# Fitting a nanobody to an eEF1A C-terminal domain

How does a binder cover a greasy patch that has charged groups at its edges? This site, on a eukaryotic GTP-eEF1A C-terminal domain-containing protein, combines valine-rich strands with arginines, a lysine and a tryptophan-bearing loop. A nanobody has to bury the hydrocarbon while leaving polar groups either water or a partner.

Target sequence: MDFFLWGLKRGYVASNSKDDPAKVAASFTSQVVIMNHLGQIKNGYTPVLDCHTSHIAVKFSEILTKIDWRTGHEIEKEPKFLKNSEAAIINMTPTKPMVVEAYSAYPPLGRFAIRDMRQTVGVGVIKSVVKKDPSGAK

Starting nanobody: QVQLVESGGALVQPGGSLRLSCAASGFTVRLFVARWYRQAPGKEREWVAGMIPLSGTTSYEDSVKGRFTISRDDARNTVYLQMNSLKPEDTAVYYCNVWMVEDYWGQGTQVTVSS

The predicted pose of the binder on its target:
Amino acid sequence: MDFFLWGLKRGYVASNSKDDPAKVAASFTSQVVIMNHLGQIKNGYTPVLDCHTSHIAVKFSEILTKIDWRTGHEIEKEPKFLKNSEAAIINMTPTKPMVVEAYSAYPPLGRFAIRDMRQTVGVGVIKSVVKKDPSGAK
Amino acid sequence: QVQLVESGGALVQPGGSLRLSCAASGFTVRLFVARWYRQAPGKEREWVAGMIPLSGTTSYEDSVKGRFTISRDDARNTVYLQMNSLKPEDTAVYYCNVWMVEDYWGQGTQVTVSS
């Protein structure tokens, strides 16, 4: 149905294709709570995130801040590691193209489970997204 | 869309008990941090109790340890605060909170412990 495709496909002339940019993420910043991990989580940890229909390995590029989940206050900047029952703000880099949104903007694309070795090791929500450069080469 | 509705606040005598309820809608509460805060007249809002997602590990402010218990009924999507051995110092508006990217707050429920 060609007219219907006009309304649904980005890049078509369109009366209705206004929420276009595919927001393929270069990186994104998340708040997470760790709850089932057998050791220390450090920068470079690369579990799978289950987000909506995505099941993509994502690198914890930098653990930015350890947070007291009880109060929401910062405990430590740039912690060396995270353990079970700890919360953090983490900068994440997907290993394959991944469309995500800030939780506040679109909850279904802004929350995720963290999976490792077929176990859920944490949950998280996305605070902000950096879109990928259209050139894709950098 | 996200709503938290507290109930159960009442006037109670010292030494009494109350259970506060926080019914959540628009999200699945067990997937987020659940917390209770309270605010006494003329004081800042203070954290009382909290529970992490899924496993449900709990933590309490020192003055309520052993007297208050936070719990969660996942089938009803509801968080509770069981308050025992109530003291006049526990008089406050009690707020349910869930923590995601932002804090979401209920309207509060008044607990008054008269001496």
């Amino acid at each position: 149905m060609d007219f219907f495709l006009w309304g649904l496909k980005r890049g078509y002339v369109a009366s209705n294709s206004k929420d276009d940019p595919a927001k393929v993420a270069a990186s994104f910043t998340s708040q997470v709570v760790i709850m089932n991990h057998l050791g220390q989580i450090k920068n470079g940890y690369t579990p799978v995130l289950d987000c909506h229909t995505s099941h993509i390995a994502v690198k914890f590029s930098e653990i930015l801040t350890k947070i007291d989940w009880r109060t929401g206050h910062e405990i430590e900047k740039e912690p060396k590691f995270l353990k079970n029952s700890e919360a953090a703000i983490i900068n994440m880099t997907p290993t394959k193209p991944m469309v995500v949104e800030a939780y506040s903007a679109y909850p279904p694309l802004g929350r995720f489970a963290i999976r490792d070795m077929r176990q859920t090791v944490g949950v998280g929500v996305i605070k902000s997204v950096v879109k990928k450069d259209p050139s894709g080469a950098k | 869309q996200v709503q938290l509705v507290e109930s159960g606040g009442a006037l109670v005598q010292p030494g009494g008990s109350l259970r506060l309820s926080c019914a959540a809608s628009g999200f699945t509460v067990r997937l987020f941090v659940a917390r209770w805060y309270r605010q006494a007249p003329g004081k800042e809002r203070e954290w009382v109790a909290g529970m992490i997602p899924l496993s449900g590990t709990t933590s309490y402010e020192d003055s309520v340890k052993g007297r208050f218990t936070i719990s969660r009924d996942d089938a009803r999507n509801t968080v509770y605060l069981q308050m025992n051995s109530l003291k006049p110092e526990d008089t406050a508006v009690y707020y349910c909170n869930v923590w995601m990217v932002e804090d979401y707050w209920g309207q509060g429920t008044q607990v008054t412990v008269s001496s």

All structures and binding effects here are model predictions, and experiments might show something different. Numbering runs sequentially along each chain, without an antibody scheme. Residues belong to the nanobody, whose binding loops are CDR1 to CDR3, unless marked as the target's. Each round starts from the best design so far, the baseline, and is compared with it.

## Round 1

Arg35Lys changes a residue that hydrogen-bonds to the backbone of target Trp69 and Arg70, while Gly50Ser enlarges one that grazes that tryptophan. Predicted binding is greatly reduced. Ser50 gains a hydrogen bond to the same loop, but Lys35 hardly reaches it, suggesting that lysine's amine cannot stand in for arginine's broad guanidinium group.

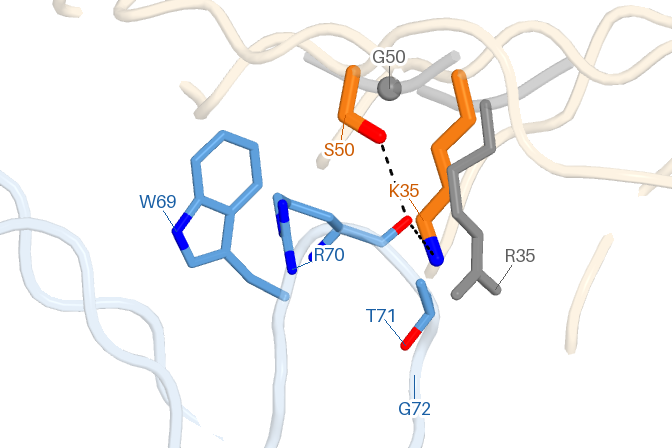
Arg35Lys and Gly50Ser beside target Trp69 and Arg70, with old side chains gray, new ones orange and target residues blue. The close-ups each come from a single predicted structure, whose polar contacts are dashed; the description keeps to bonds found in a majority of the models.

## Round 2

Phe32Trp enlarges a ring lying against target Tyr103 and Val125, and Val33Ile extends a side chain touching target Trp69. Predicted affinity increases, and both substitutions enter the baseline. Trp32 adds target Arg111 to its contacts and Ile33 adds target Val33, so fuller packing may explain the gain.

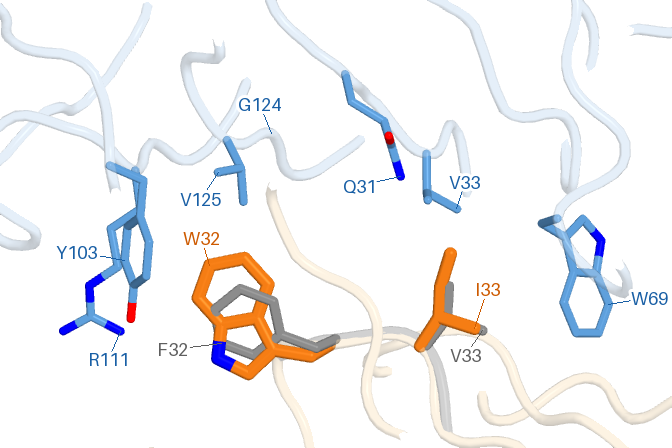
Phe32Trp and Val33Ile among target Val33, Trp69, Tyr103 and Arg111.

## Round 3

Leu31Glu, Pro53Arg and Val101Arg introduce charges. Leu31 skims target Arg111 and Val123, Pro53 rests on target Val33 and Val123, and Val101 meets target Val125 and Lys127. Predicted affinity decreases sharply. No reliable binding pose emerges, possibly because charges are costly to bury against valines.

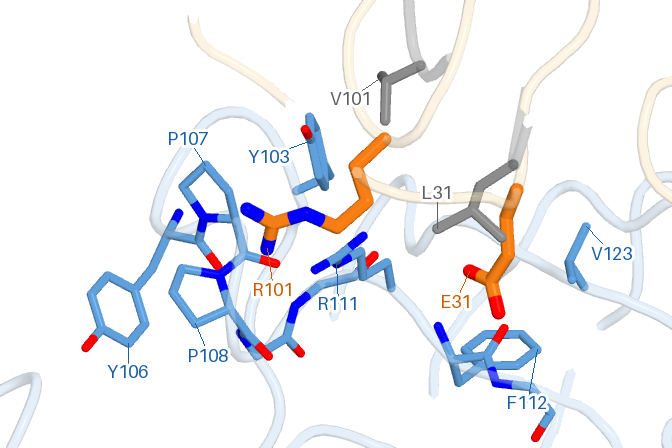
Val101Arg and Leu31Glu overlaid on the earlier pose, with target Tyr103, Arg111 and Val123.

## Round 4

Pro53Tyr places a ring where proline meets the target's valines, and Ser59Tyr places another where serine touches target Trp69 and Arg70. Predicted binding is much reduced. The nanobody cannot be placed with confidence, so crowding is only a guess.

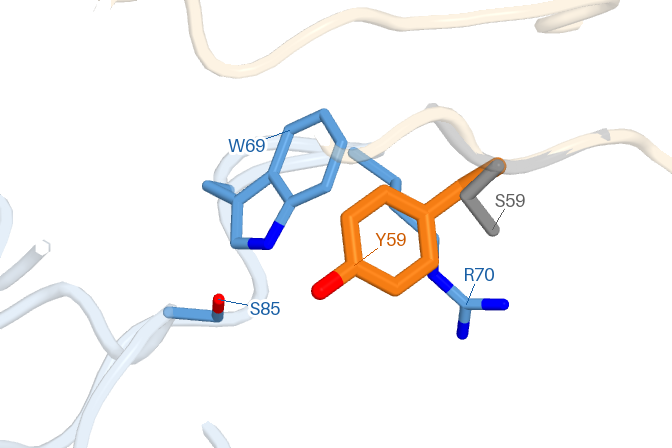
Ser59Tyr overlaid on the earlier pose, near target Trp69, Arg70 and Ser85.

## Round 5

Gly50Asn, Ile52Val and Pro53Val reshape the stretch of CDR2 facing target Val33, Trp69 and Val123. The result is a large decrease in predicted affinity. With the pose again uncertain, there are no dependable contacts to explain it.

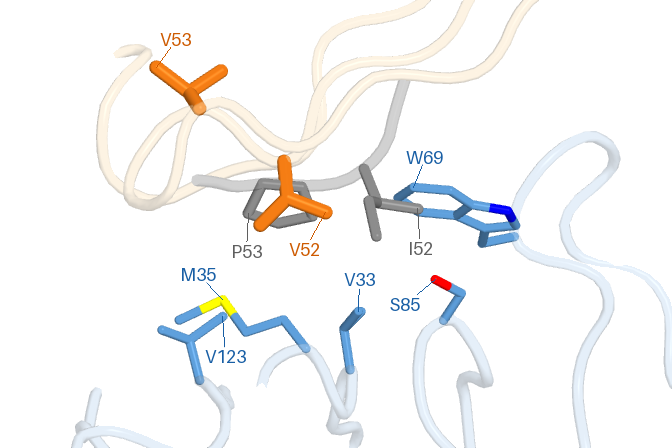
Ile52Val and Pro53Val with target Val33, Trp69 and Val123.

## Round 6

Leu54Gly removes a side chain from target Met35 and Val123, while Gly56Ser and Asp103Asn alter residues with no lasting contact. Predicted binding is improved, and all three carry forward.

Gly54 only brushes target Met35, and the other two remain out of contact. Elsewhere, Thr57 gains a hydrogen bond to target Ser85, and the Val101 backbone gains one to target Gln31. The benefit may be indirect, arising from how the loops settle.

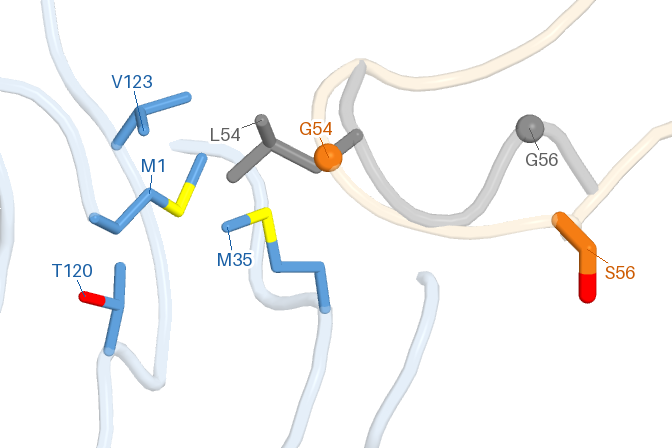
Leu54Gly and Gly56Ser with target Met35 and Val123.

## Round 7

Leu31Arg replaces a leucine now nestled against target Arg111 and Val123. Trp32Phe and Ile33Val shrink the residues on target Tyr103 and Trp69. Predicted affinity decreases. The smaller residues keep those partners, but Arg31 makes only glancing contacts, perhaps repelled by target Arg111.

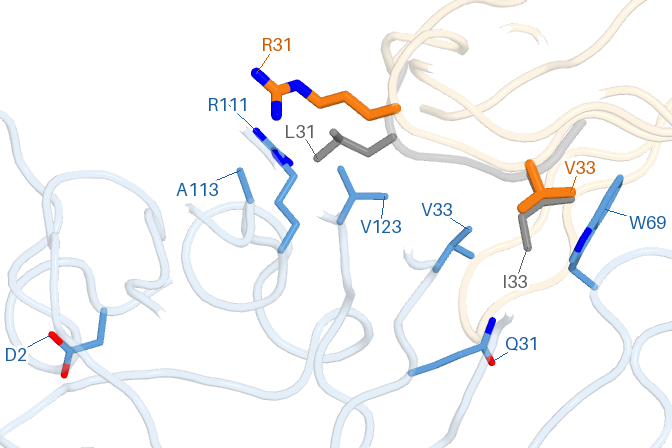
Leu31Arg and Ile33Val with target Trp69, Arg111 and Val123.

## Round 8

Phe27Tyr and Tyr104His alter rings at the fringe of target Tyr103, and Ser59Ile replaces the serine against target Trp69 and Arg70. Predicted binding is strongly reduced. Tyr27 stays peripheral, His104 has no stable contact, and Ile59 loses the arginine, which may prefer a polar neighbor.

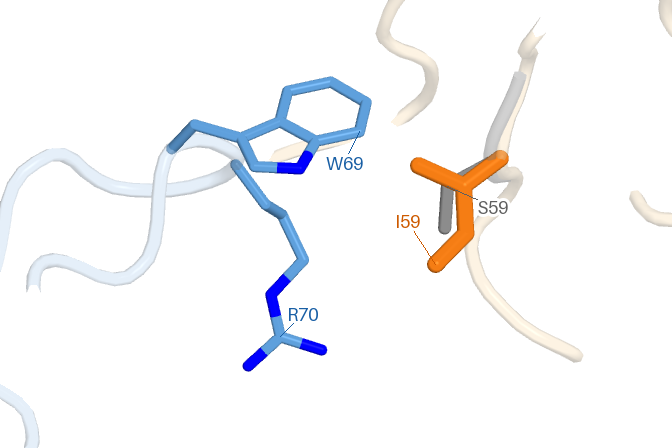
Ser59Ile beside target Trp69 and Arg70.

## Round 9

Trp32Phe trims the ring on target Tyr103, Pro53Phe adds bulk over target Val33 and Val123, and Ser59Gly removes the side chain beside target Trp69 and Arg70. Predicted affinity decreases steeply. All three positions lose their close packing, and Phe53 merely grazes target Met35. Being hydrophobic is apparently not enough to fill proline's place.

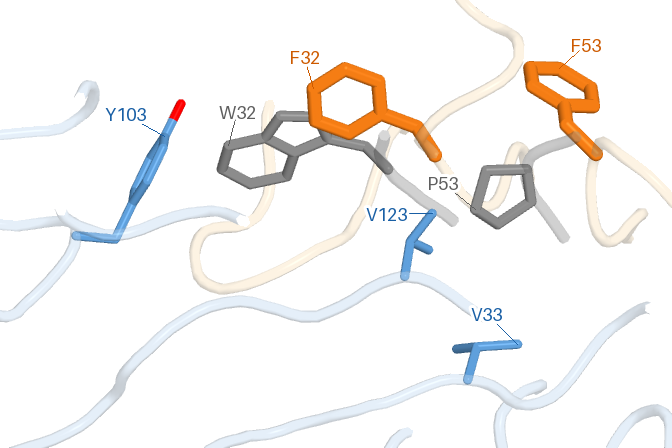
Pro53Phe and Trp32Phe with target Val33, Tyr103 and Val123.

## Round 10

Ile33Val and Ile52Leu change two residues on target Trp69, the second also touching target Val33, Met35 and Ser85. Val101Ala shortens a residue against target Gln31, Val125 and Lys127. Predicted binding is reduced. Leu52 loses the methionine, while Ala101 keeps only target Val125 and gives up its backbone hydrogen bond. These small losses probably add up.

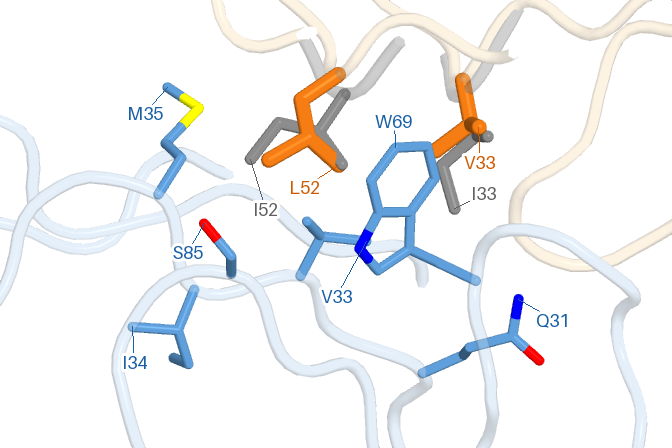
Ile52Leu and Ile33Val with target Val33, Met35, Trp69 and Ser85.

## Round 11

Leu31Tyr puts a ring where leucine meets target Arg111 and Val123. Trp32Phe restores phenylalanine at target Tyr103, and Ser59Asp brings an acid to target Trp69 and Arg70. Predicted affinity increases, making this the baseline.

Tyr31 keeps leucine's partners and adds target Phe112, Phe32 holds its contact, and Asp59 forms a salt bridge with target Arg70. Broader packing and charge pairing are both plausible contributors, though their shares cannot be separated.

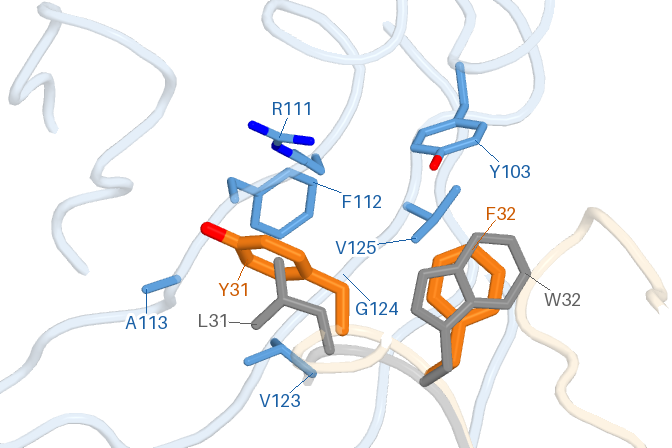
Leu31Tyr and Trp32Phe with target Tyr103, Arg111, Phe112 and Val123.

## Round 12

Thr28Pro and Tyr31Leu change two residues leaning on target Arg111. A decrease in predicted affinity follows. Both replacements still touch the arginine, but Leu31 misses target Phe112 and Val123. That hints at a role for tyrosine's ring, although the proline may also matter.

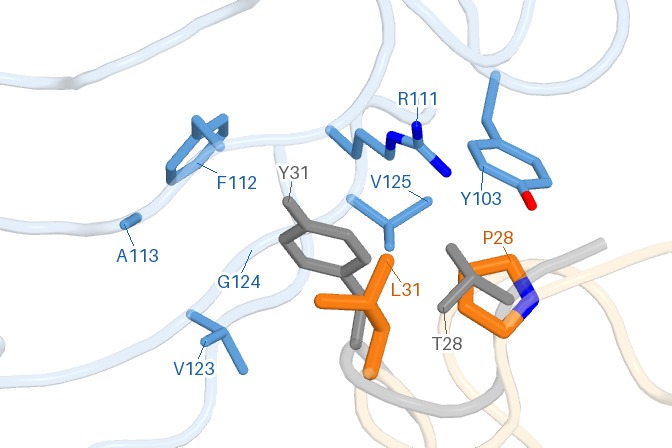
Tyr31Leu and Thr28Pro with target Arg111, Phe112 and Val123.

## Round 13

Thr28Tyr enlarges the residue on target Arg111, Ser55Pro stiffens a position without a steady partner, and Tyr104Gln removes a ring skimming target Tyr103. Predicted binding is greatly reduced. Tyr28 and Gln104 make no lasting contact, and Pro55 just brushes target Met35. Tyr31 also loses packing, so CDR1 may be displaced.

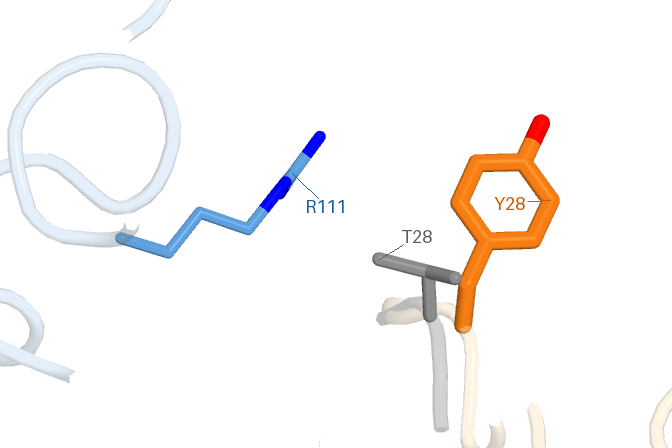
Thr28Tyr with target Arg111.

## Round 14

Met51Ile changes a residue scarcely touching target Trp69, and Ile52Tyr one packed against it. Met100His replaces a side chain spread across target Gln31, Val32, Val33, Gly124 and Val125. Predicted affinity decreases sharply.

The pose shifts. Ile51 has no steady contact and Tyr52 retains isoleucine's partners, but His100 leaves the strands for target Tyr103. Flexible methionine probably follows that surface better than a polar ring.

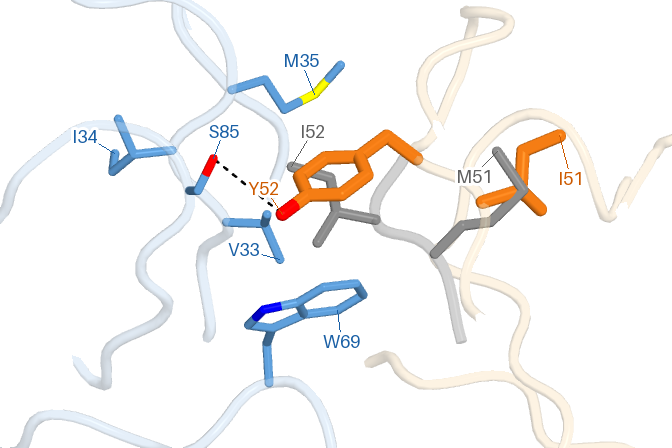
Ile52Tyr and Met51Ile with target Val33, Met35, Trp69 and Ser85.

## Round 15

Tyr31Glu replaces the ring on target Arg111, Phe112 and Val123. Ile52Lys and Gly54Phe alter residues that touch target Met35 firmly and faintly, respectively. Predicted binding is much reduced.

Glu31 forms a salt bridge with target Arg111, Lys52 hydrogen-bonds to target Ser85, and Phe54 reaches target Val123. These gains seemingly cannot repay the loss of tyrosine's packing and Thr57's hydrogen bond, or the cost of stripping water from charges.

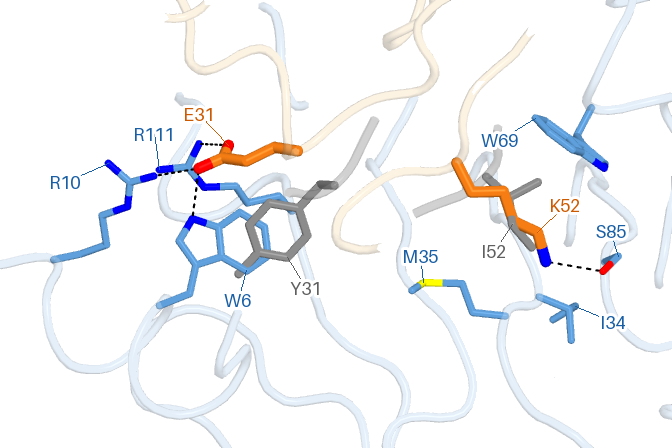
Ile52Lys and Tyr31Glu with target Trp6, Trp69, Ser85 and Arg111.

## Round 16

Met51Tyr enlarges the residue grazing target Trp69, and Val101Asp puts charge where valine meets target Val125 and Lys127. There is a large decrease in predicted affinity. Tyr51 remains marginal. Asp101 trades the backbone hydrogen bond to target Gln31 for bonds to target Ser104 and Lys127, possibly drawing CDR3 into a poorer fit.

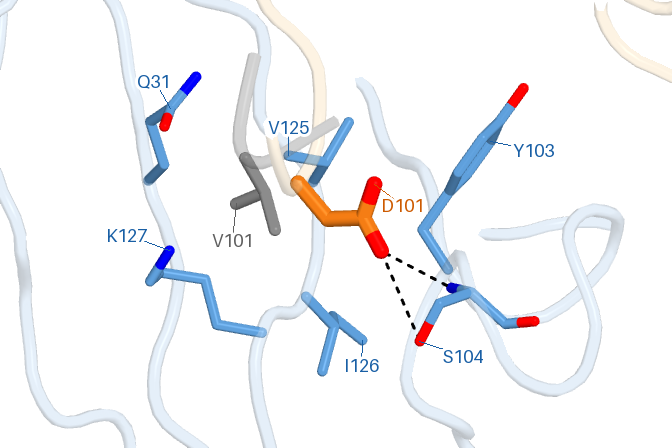
Val101Asp with target Gln31, Ser104, Val125 and Lys127.

## Round 17

Pro53Ser and Val101Thr add hydroxyls to positions resting on the target's valines, while Ser55Ala removes one from a residue without steady contact. Predicted binding is strongly reduced. Ala55 gains target Met35, but Ser53 keeps little contact and Thr101 loses the backbone bond to target Gln31. Both valine patches seem to prefer nonpolar partners.

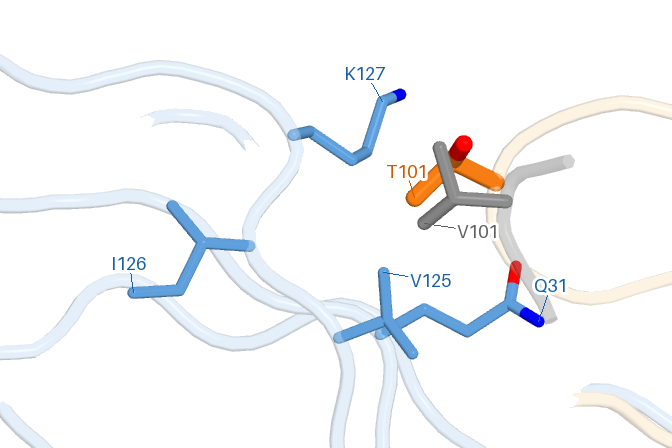
Val101Thr with target Gln31, Val125 and Lys127.

## Round 18

Tyr31Leu and Pro53Gly shrink two residues that share target Val123, and Met100Leu branches the side chain lying across the target's strands. Predicted affinity decreases greatly. Leu31 keeps only target Arg111, Gly53 loses contact, and Leu100 packs against target Tyr103 instead, with a backbone bond to target Gln31. Poorer coverage of the strands is a likely cause.

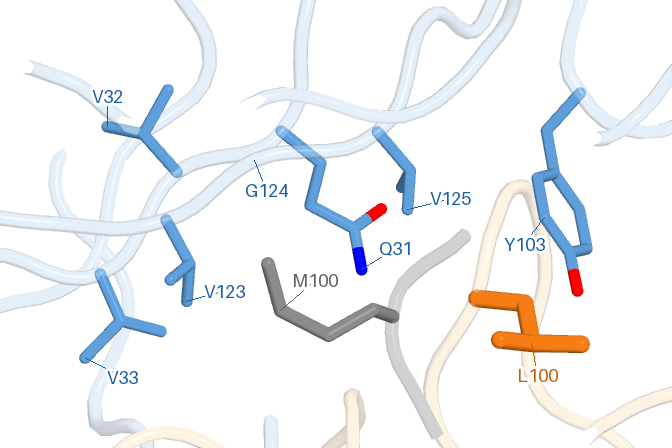
Met100Leu with target Gln31, Val33, Tyr103 and Val125.

## The resulting design

The best design comes from round 11, with predicted binding greatly improved over the start. It carries Leu31Tyr, Val33Ile, Leu54Gly, Gly56Ser, Ser59Asp and Asp103Asn, and position 32 is back to phenylalanine.

Final sequence: QVQLVESGGALVQPGGSLRLSCAASGFTVRYFIARWYRQAPGKEREWVAGMIPGSSTTDYEDSVKGRFTISRDDARNTVYLQMNSLKPEDTAVYYCNVWMVENYWGQGTQVTVSS

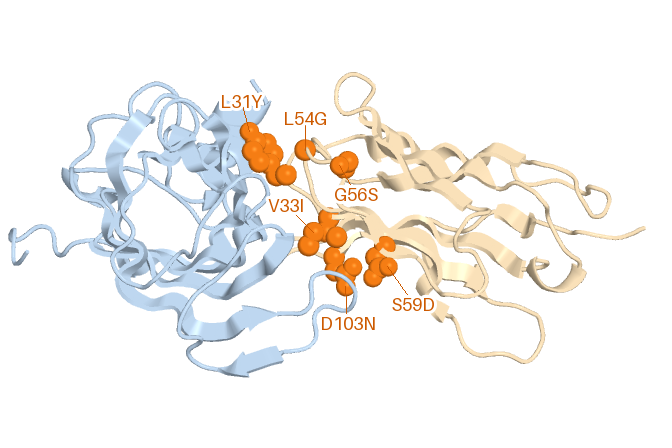
The final complex, with the target pale blue, the nanobody pale orange and side chains that differ from the start as orange spheres.

## What this target wants

The predictions favor closely fitted nonpolar side chains over the target's strands: Ile33, Ile52, Pro53, Met100 and Val101. The two isoleucines also join Trp99 around target Trp69. Aromatic residues suit the neighboring surface, with Tyr31 on target Arg111 and Phe112, and phenylalanine or tryptophan at position 32 on target Tyr103.

The favored polar groups have specific partners. Arg35 bonds to the backbone of target Arg70 while Asp59 pairs with its charge. Thr57 bonds to target Ser85, and the Val101 backbone to target Gln31.

The predictions argue against charges over the valines, charged residues at position 31, and replacing Arg35, Ile52, Pro53, Met100 or Val101, even with something similar. Because substitutions always come in groups here, each preference is an inference. Overall, new hydrogen bonds and salt bridges accompany higher predicted affinity only when the central packing survives.